# Design review of a nanobody against a Hymenobacter VapC toxin

The target was a VapC family toxin of a type II toxin-antitoxin system from Hymenobacter.

Target sequence, possibly a single domain: MSPTLLDTDTLSLLLRQQPTVDSRAYEYMQVQGVLQFSIITYYESLSGLLYRDARQQLRQFQQLVALHEIVPLTTESVAISARIEADLRSRGQSIGPTDTLIAGIALANNLQLATNNTRHFSRIEGLQLVNWTQ

Starting nanobody, numbered sequentially along the chain: QVQLQESGGGLVQPGGSLRLSCAASGFTLSGSVSRWYRQAPGEEREFVAFISGNDGTINYADSVKGRFTISRDNGKNTLYLQMNSLKPEDTAVYFCVAKLPDGRSSWGQGTQVTVSS

A model of the two together, with the target as the first chain:
């Protein structure tokens, strides 16, 4: 299984122990030994849990973060995200700014993206997608 | 600054045993998640074993379960991999990896293990 960046929805399903996502994560861990998610996904997950005051889920999230890797924003990844946004905007097909930042991180690090939001991310050339819900 | 240094690799016959060591400097292993990976020639790097920094949770790849044991000596700041019942398919360069406080990993340079008659 190739090195993979998990998007926010995939991480959320993993935290809720959705059976298909759990099984895919188990198989992935046999080869890669570590999950990777972006600093953007860390922000989105943390802000949502804090807003809901979800103390048990927050503890589970923090434990997961401690075991795995956060992939940061860099000048390189942001430049890639900016090119993606400019291209999509010129075609009338813009996606949300957090999605372009996540895509830039994946491309800069030669990671495929695990997402079930394939409509948005399929618009981005060169981004390899997988869907762990299937 | 931060450094991981593997040792203990070598040539061993099938069914034999080796113990790999990984000495850490510049940070403390006891508070860090540590892993062993391996890479055979022409293959992708693959996970072998994992030990958490705080609760001591241990996991193994299915291919090594029951044969390999990961452990940590906090007094020596050293991670170990005891490898028993070695098979030719265990032939690889073995890497020690530790998670740093910023969320990224530091890697050792690797130690060669060759299982051959």
């Amino acid at each position: 299984m190739s090195p993979t960046l998990l998007d926010t929805d995939t991480l959320s399903l993993l935290l809720r122990q959705q059976p298909t996502v759990d099984s895919r994560a188990y198989e992935y861990m046999q080869v890669q030994g570590v999950l990777q998610f972006s600093i953007i996904t860390y922000y989105e997950s943390l802000s949502g849990l804090l807003y809901r005051d979800a103390r048990q889920q927050l503890r589970q999230f923090q434990q997961l973060v401690a075991l795995h890797e956060i992939v940061p924003l860099t000048t390189e990844s942001v430049a890639i995200s900016a090119r993606i946004e400019a291209d999509l905007r010129s075609r009338g097909q813009s996606i949300g700014p957090t999605d372009t930042l996540i895509a830039g991180i994946a491309l800069a690090n030669n990671l495929q993206l695990a997402t079930n939001n394939t409509r948005h991310f399929s618009r981005i050339e060169g981004l390899q997608l997988v869907n762990w819900t299937q | 600054q931060v450094q991981l240094q593997e040792s203990g690799g070598g040539l061993v016959q099938p069914g034999g045993s080796l113990r790999l060591s990984c000495a850490a400097s510049g940070f403390t292993l006891s508070g860090s998640v540590s892993r062993w990976y391996r890479q055979a020639p022409g293959e992708e790097r693959e996970f072998v074993a994992f030990i958490s920094g705080n609760d001591g949770t241990i996991n193994y790849a299915d291919s090594v379960k029951g044969r390999f044991t990961i452990s940590r000596d906090n007094g020596k700041n050293t991670l170990y991999l005891q490898m028993n019942s070695l098979k030719p398919e265990d032939t690889a360069v073995y890497f020690c990896v530790a998670k740093l406080p910023d969320g990224r990993s530091s890697w050792g340079q690797g130690t060669q293990v060759t299982v051959s008659s």

All structures and outcomes below were computed by a prediction model, and none was confirmed by experiment.

## K99F

The first mutant carried K99F in the binder's CDR3, where lysine had hydrogen-bonded to the backbone of target V65, A66 and H68. Predicted affinity fell, and the starting design remained the current lead. The mutant could not be placed reliably on the target. A phenyl ring cannot donate those bonds, and in this background apparently nothing made up for them.

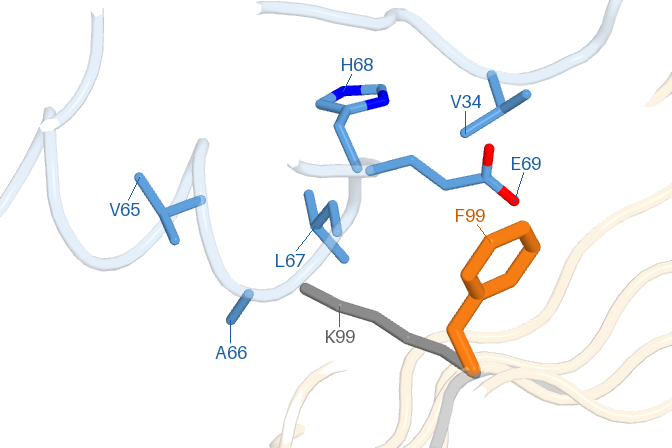
K99F laid onto the earlier pose near target V65, A66 and H68, with the old side chain gray, the new one orange and target residues blue. Here and below, any dashes link polar atoms that lie close in one sampled model; the text goes by what most predictions agree on, which may be fewer bonds.

## T57I

T57I changed a CDR2 threonine that had no consistent contact with the target. The calculation favored this mutant, and it became the current lead. I57 rested against target L67, suggesting that exchanging a hydroxyl for more hydrocarbon helped cover this helical leucine.

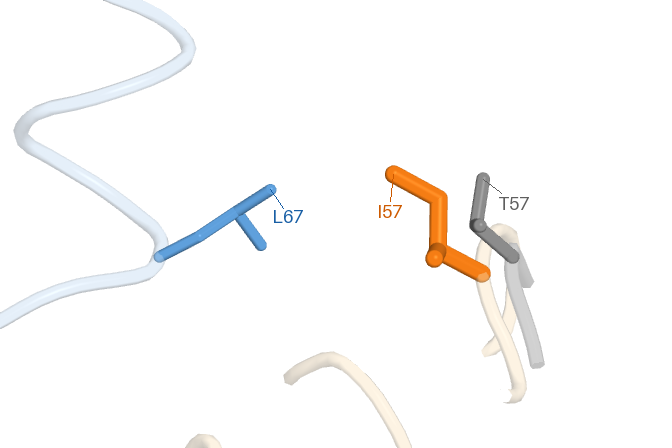
T57I beside target L67.

## F50W and S105K

F50W enlarged a CDR2 ring that lay against target L67, while S105K replaced a CDR3 serine hydrogen-bonded to target E69. Predicted affinity rose, and both edits were carried forward.

W50 stayed on L67, and K105 lay along E69 and formed a salt bridge with it. Binder R35 gave up its own salt bridge to E69 and gained hydrogen bonds to the backbone of target G33 and L67, while binder I57 lost its contact with L67. The lysine may have freed the arginine to engage the backbone, but neither edit was tested alone.

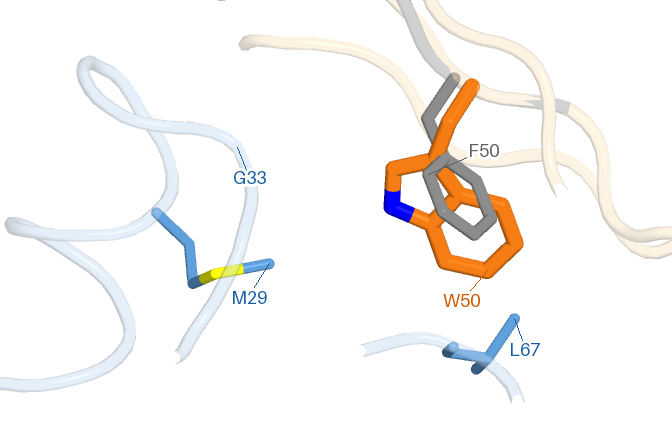
F50W with target M29, G33 and L67.

## R35K and W50I

R35K altered the CDR1 arginine that bonded to the backbone of target G33 and L67 and leaned on V34. W50I removed the binder's ring from L67. The pair was expected to hurt greatly and was dropped. No dependable complex emerged. Lysine keeps the charge but lacks arginine's branched array of hydrogen-bond donors, and isoleucine offers less surface than tryptophan, so either edit could have been responsible.

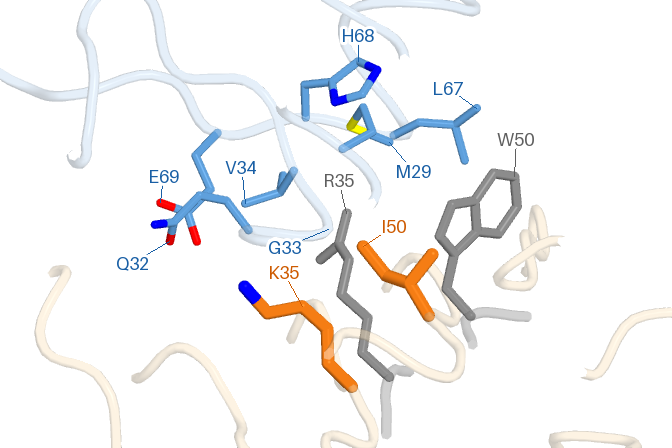
R35K and W50I near target G33, V34 and L67.

## R35P, W50N and K105L

This mutant combined R35P at the backbone-binding arginine, W50N at the ring on target L67, and K105L at the salt bridge to target E69. It was far inferior to the current lead by the score, and its position on the target was uncertain. Removing hydrogen-bond donors, aromatic surface and a complementary charge together probably cost too much, and proline may also have distorted the binder's strand.

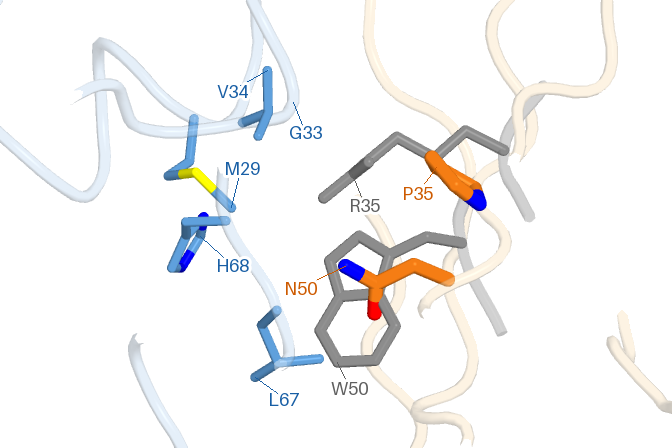
R35P and W50N near target G33, V34 and L67.

## K99F alongside W50, I57 and K105

K99F was tried on the current lead, in which the binder's lysine only grazed target H68. Predicted affinity fell sharply, so lysine stayed. The model found no convincing placement, and the loss of so light a contact did not explain the size of the drop.

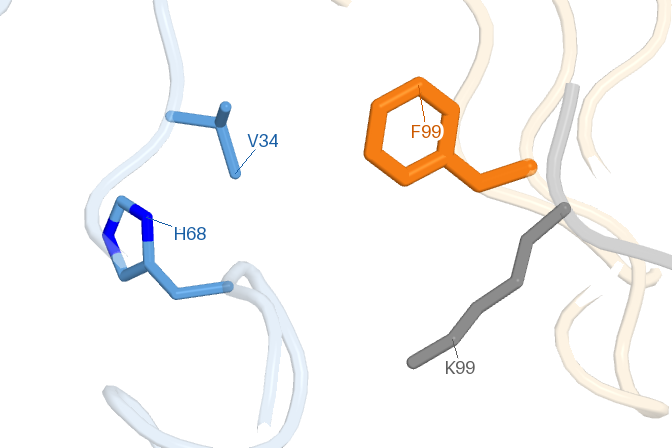
K99F with target V34 and H68.

## R35F

R35F alone replaced the binder arginine that linked the backbone of target G33 and L67 and touched V34. The mutant was expected to be a much weaker binder and was set aside. Its contacts could not be assigned with confidence. Phenylalanine could in principle cover a valine, so the result suggested that arginine's polar, charged tip mattered more than its bulk.

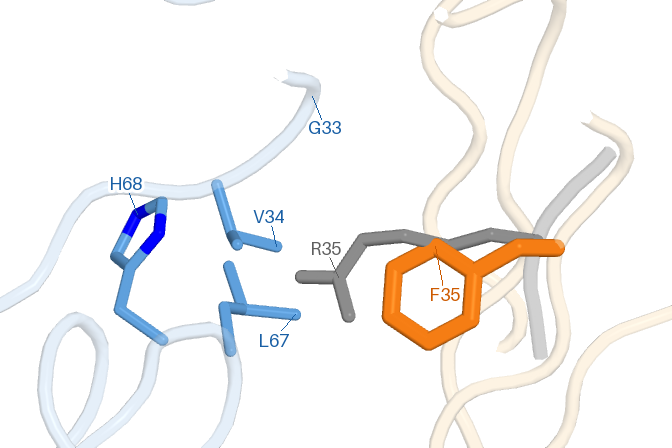
R35F with target G33, V34, L67 and H68.

## V33I, R35K and W50E

V33I enlarged a CDR1 valine that brushed target A66 and L67. With it came R35K at the backbone-binding arginine and W50E at the ring on L67. The calculation strongly disfavored the combination, and no reliable arrangement was found. A carboxylate would suit a leucine surface poorly, though the loss of arginine might have been enough by itself.

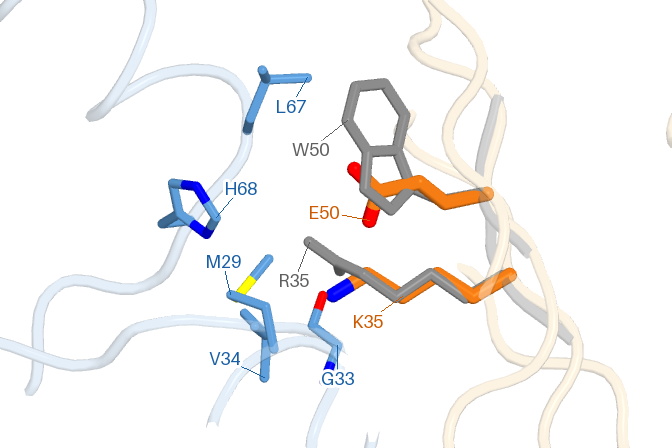
R35K and W50E laid onto the earlier pose, near target G33, V34 and L67.

## V33P and S52R

V33P and S52R changed two peripheral binder residues: V33 lightly touched target A66 and L67, and S52 in CDR2 just reached L67. Together they were expected to hurt badly, and neither was kept. The model did not settle on a binding mode. The faint original contacts explained little, but proline may have reshaped CDR1, or arginine may have crowded the target helix.

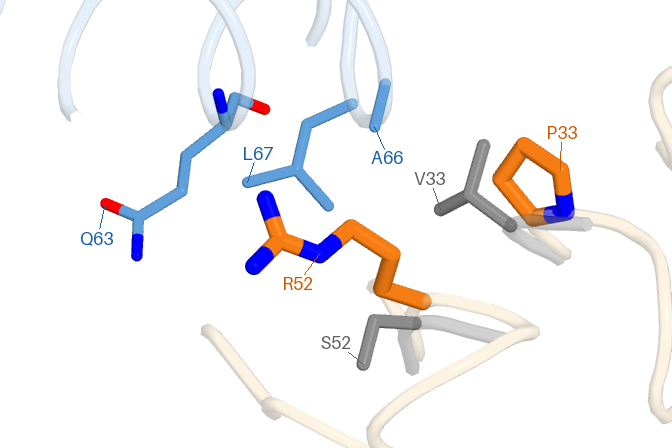
S52R and V33P laid onto the earlier pose, near target Q63, A66 and L67.

## R35E

R35E reversed the charge of the binder residue bonded to the backbone of target G33 and L67. Predicted affinity fell steeply, leaving the current lead unchanged. There was no trustworthy complex to inspect. Like phenylalanine, glutamate cannot donate hydrogen bonds to backbone carbonyls, and it may also have been repelled by nearby target E69.

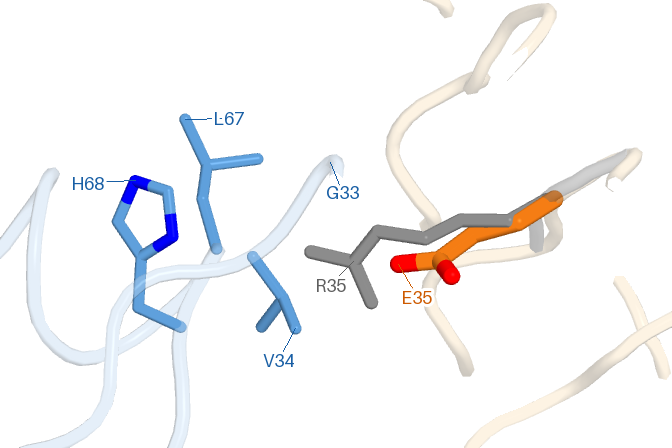
R35E laid onto the earlier pose, near target G33, V34 and L67.

## S52D, K99I and K105R

S52D and K99I replaced binder residues in glancing contact with target L67 and H68, respectively, and K105R changed the partner of target E69. By the score, this mutant was far inferior, and it was discarded. Its placement was unresolved. Arginine could in principle have kept the salt bridge, but the effects of the three edits could not be separated.

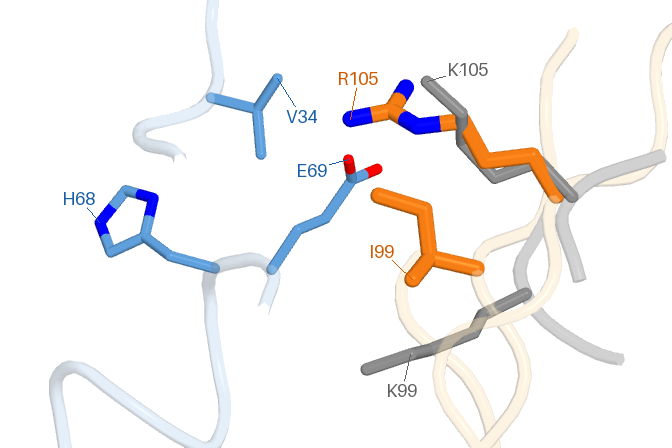
K105R and K99I laid onto the earlier pose, near target V34, H68 and E69.

## S34M

S34M changed a CDR1 serine with no persistent target contact. The mutant was expected to be a stronger binder and became the current lead. M34 made no steady contact either, but binder K99 gained a hydrogen bond to the backbone of target A66. The benefit was probably indirect, perhaps through packing within the nanobody next to R35.

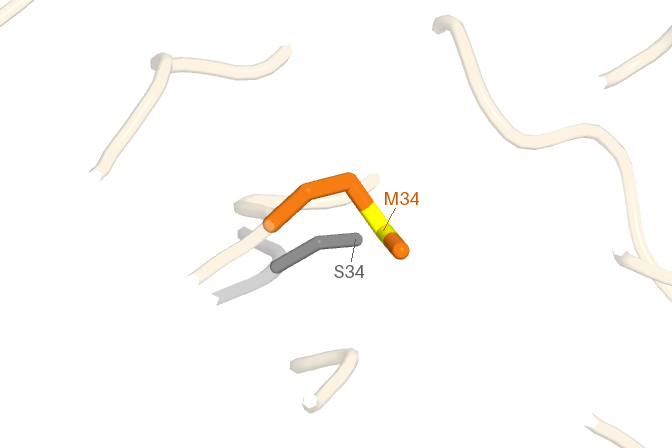
S34M, with no target residue close enough to be drawn.

## G31N, W50F and K99F

G31N changed a CDR1 glycine without steady target contact, and W50F restored the original ring at target L67. K99F replaced a lysine that, in the current lead, bonded to the backbone of target V65, A66 and H68. Predicted affinity rose, and all three edits were carried forward.

N31 made no lasting contact, F50 still covered L67, and F99 settled against target V34. Hydrophobic packing there may have offset the lost hydrogen bonds. Because K99F alone had twice been disfavored, its fit apparently depended on its surroundings, possibly binder M34, N31 or the smaller ring at position 50. No single edit could be credited.

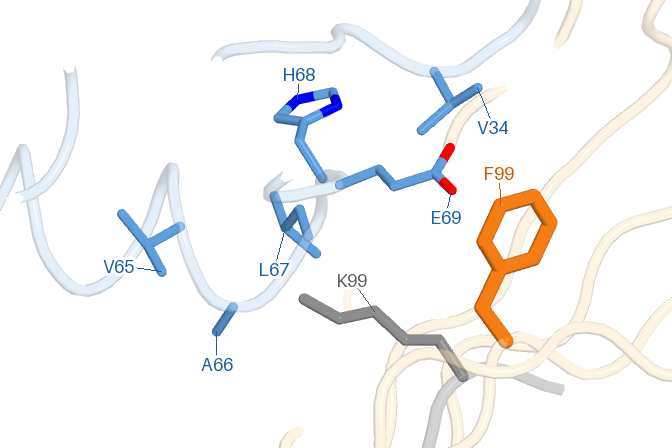
K99F with target V34, V65, A66 and H68.

## F99Y

F99Y added a hydroxyl to the binder ring resting on target V34. The edit was heavily disfavored by the calculation, and F99 was retained. The mutant had no well-defined position on the target. The ring tip may have occupied a tight space where a hydroxyl found neither room nor a bonding partner.

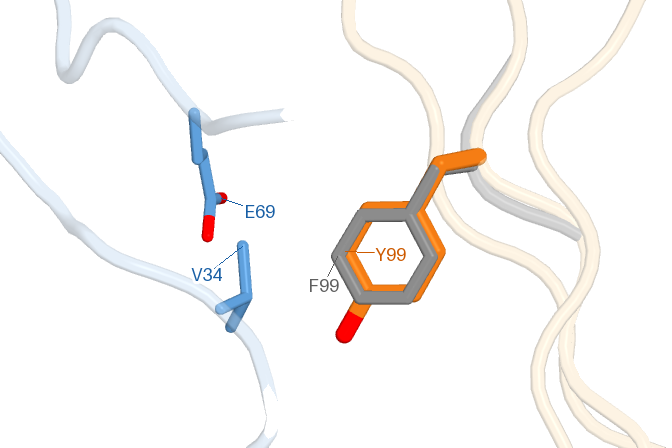
F99Y laid onto the earlier pose, near target V34 and E69.

## R35H, S52P and K105Y

R35H replaced the arginine contacting target G33, V34 and L67, S52P a serine that skimmed L67, and K105Y the lysine paired with E69. This mutant was expected to be a far weaker binder than the current lead.

It adopted a different pose. H35 bonded only to the backbone of target G33, P52 met Q30, and Y105 lay against L67 and H68 with a hydrogen bond to H68. These contacts apparently did not replace arginine's reach across the site and the salt bridge.

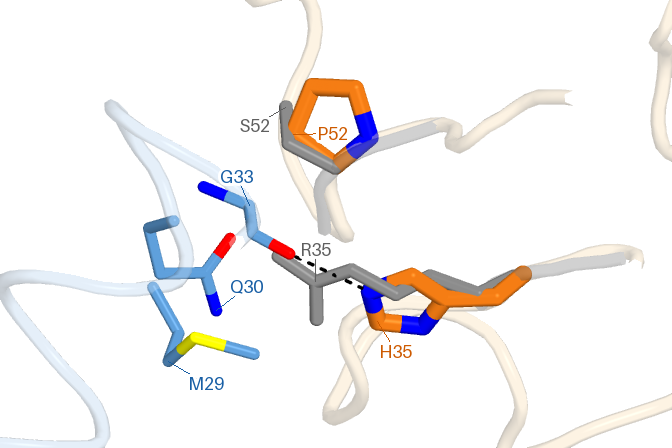
R35H and S52P near target M29, Q30 and G33, with the old binder laid onto the new pose.

## D55G and P101Q

D55G in CDR2 and P101Q in CDR3 changed residues that had no regular contact with the target. Predicted affinity was essentially unchanged, and the edits were not adopted. Neither new residue engaged the target, which was consistent with the outcome. Binder I57 regained its contact with target L67 without evident benefit.

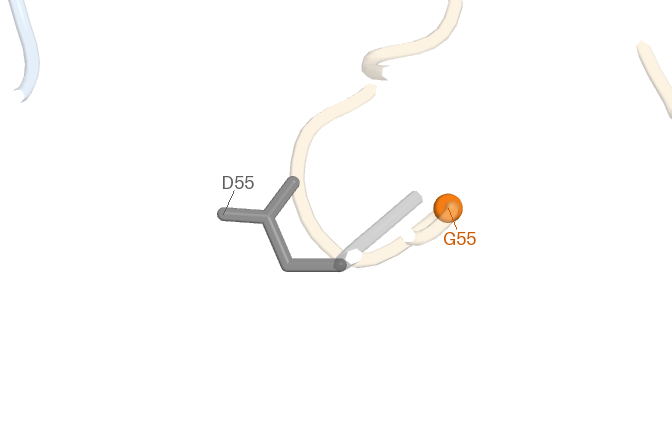
D55G, with no target residue close enough to be drawn.

## The final design and what the predictions favored

The best design carried G31N, S34M, T57I, K99F and S105K. It was far superior to the starting nanobody by the score, and its interface was modelled with confidence.

Final sequence: QVQLQESGGGLVQPGGSLRLSCAASGFTLSNSVMRWYRQAPGEEREFVAFISGNDGIINYADSVKGRFTISRDNGKNTLYLQMNSLKPEDTAVYFCVAFLPDGRKSWGQGTQVTVSS

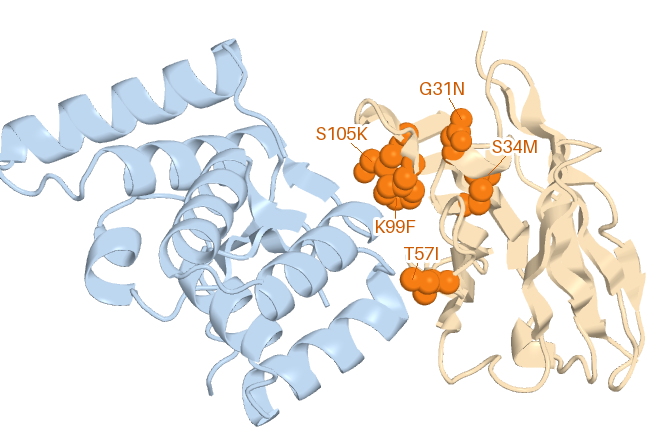
The whole final complex, with the target pale blue, the binder pale orange and side chains that differ from the start as orange spheres.

The predictions favored a binder that hydrogen-bonded to the target's exposed backbone, covered its V34 and L67, and met its E69 with a positive charge. Arginine at binder position 35 was the clearest preference: it linked the backbone of target G33 and L67, and every mutant lacking it fared far worse. The leads all had phenylalanine or tryptophan at position 50 against L67, and the later ones had lysine at 105 against E69, although neither position was edited in isolation. Position 99 could use lysine to reach the target backbone or, only in the final background, phenylalanine to cover V34. Binder M34 and I57 were each favored when introduced, though neither had a steady contact in the final complex.

Three unedited framework residues completed the interface. Binder Y37 lay against target Q32 and bonded to its backbone. Binder F47 covered target Q30, V31 and G33 and shared a backbone hydrogen bond with V31, while binder D62 hydrogen-bonded to target Y26 and Q30. Alternatives at these positions remained untested.

The predictions argued most directly against replacing R35 or putting tyrosine at 99. Nonaromatic residues at 50, substitutions of S52 or K105, and prolines in CDR1 also appeared only in strongly disfavored mutants, but always alongside other edits, so the case against each was less certain.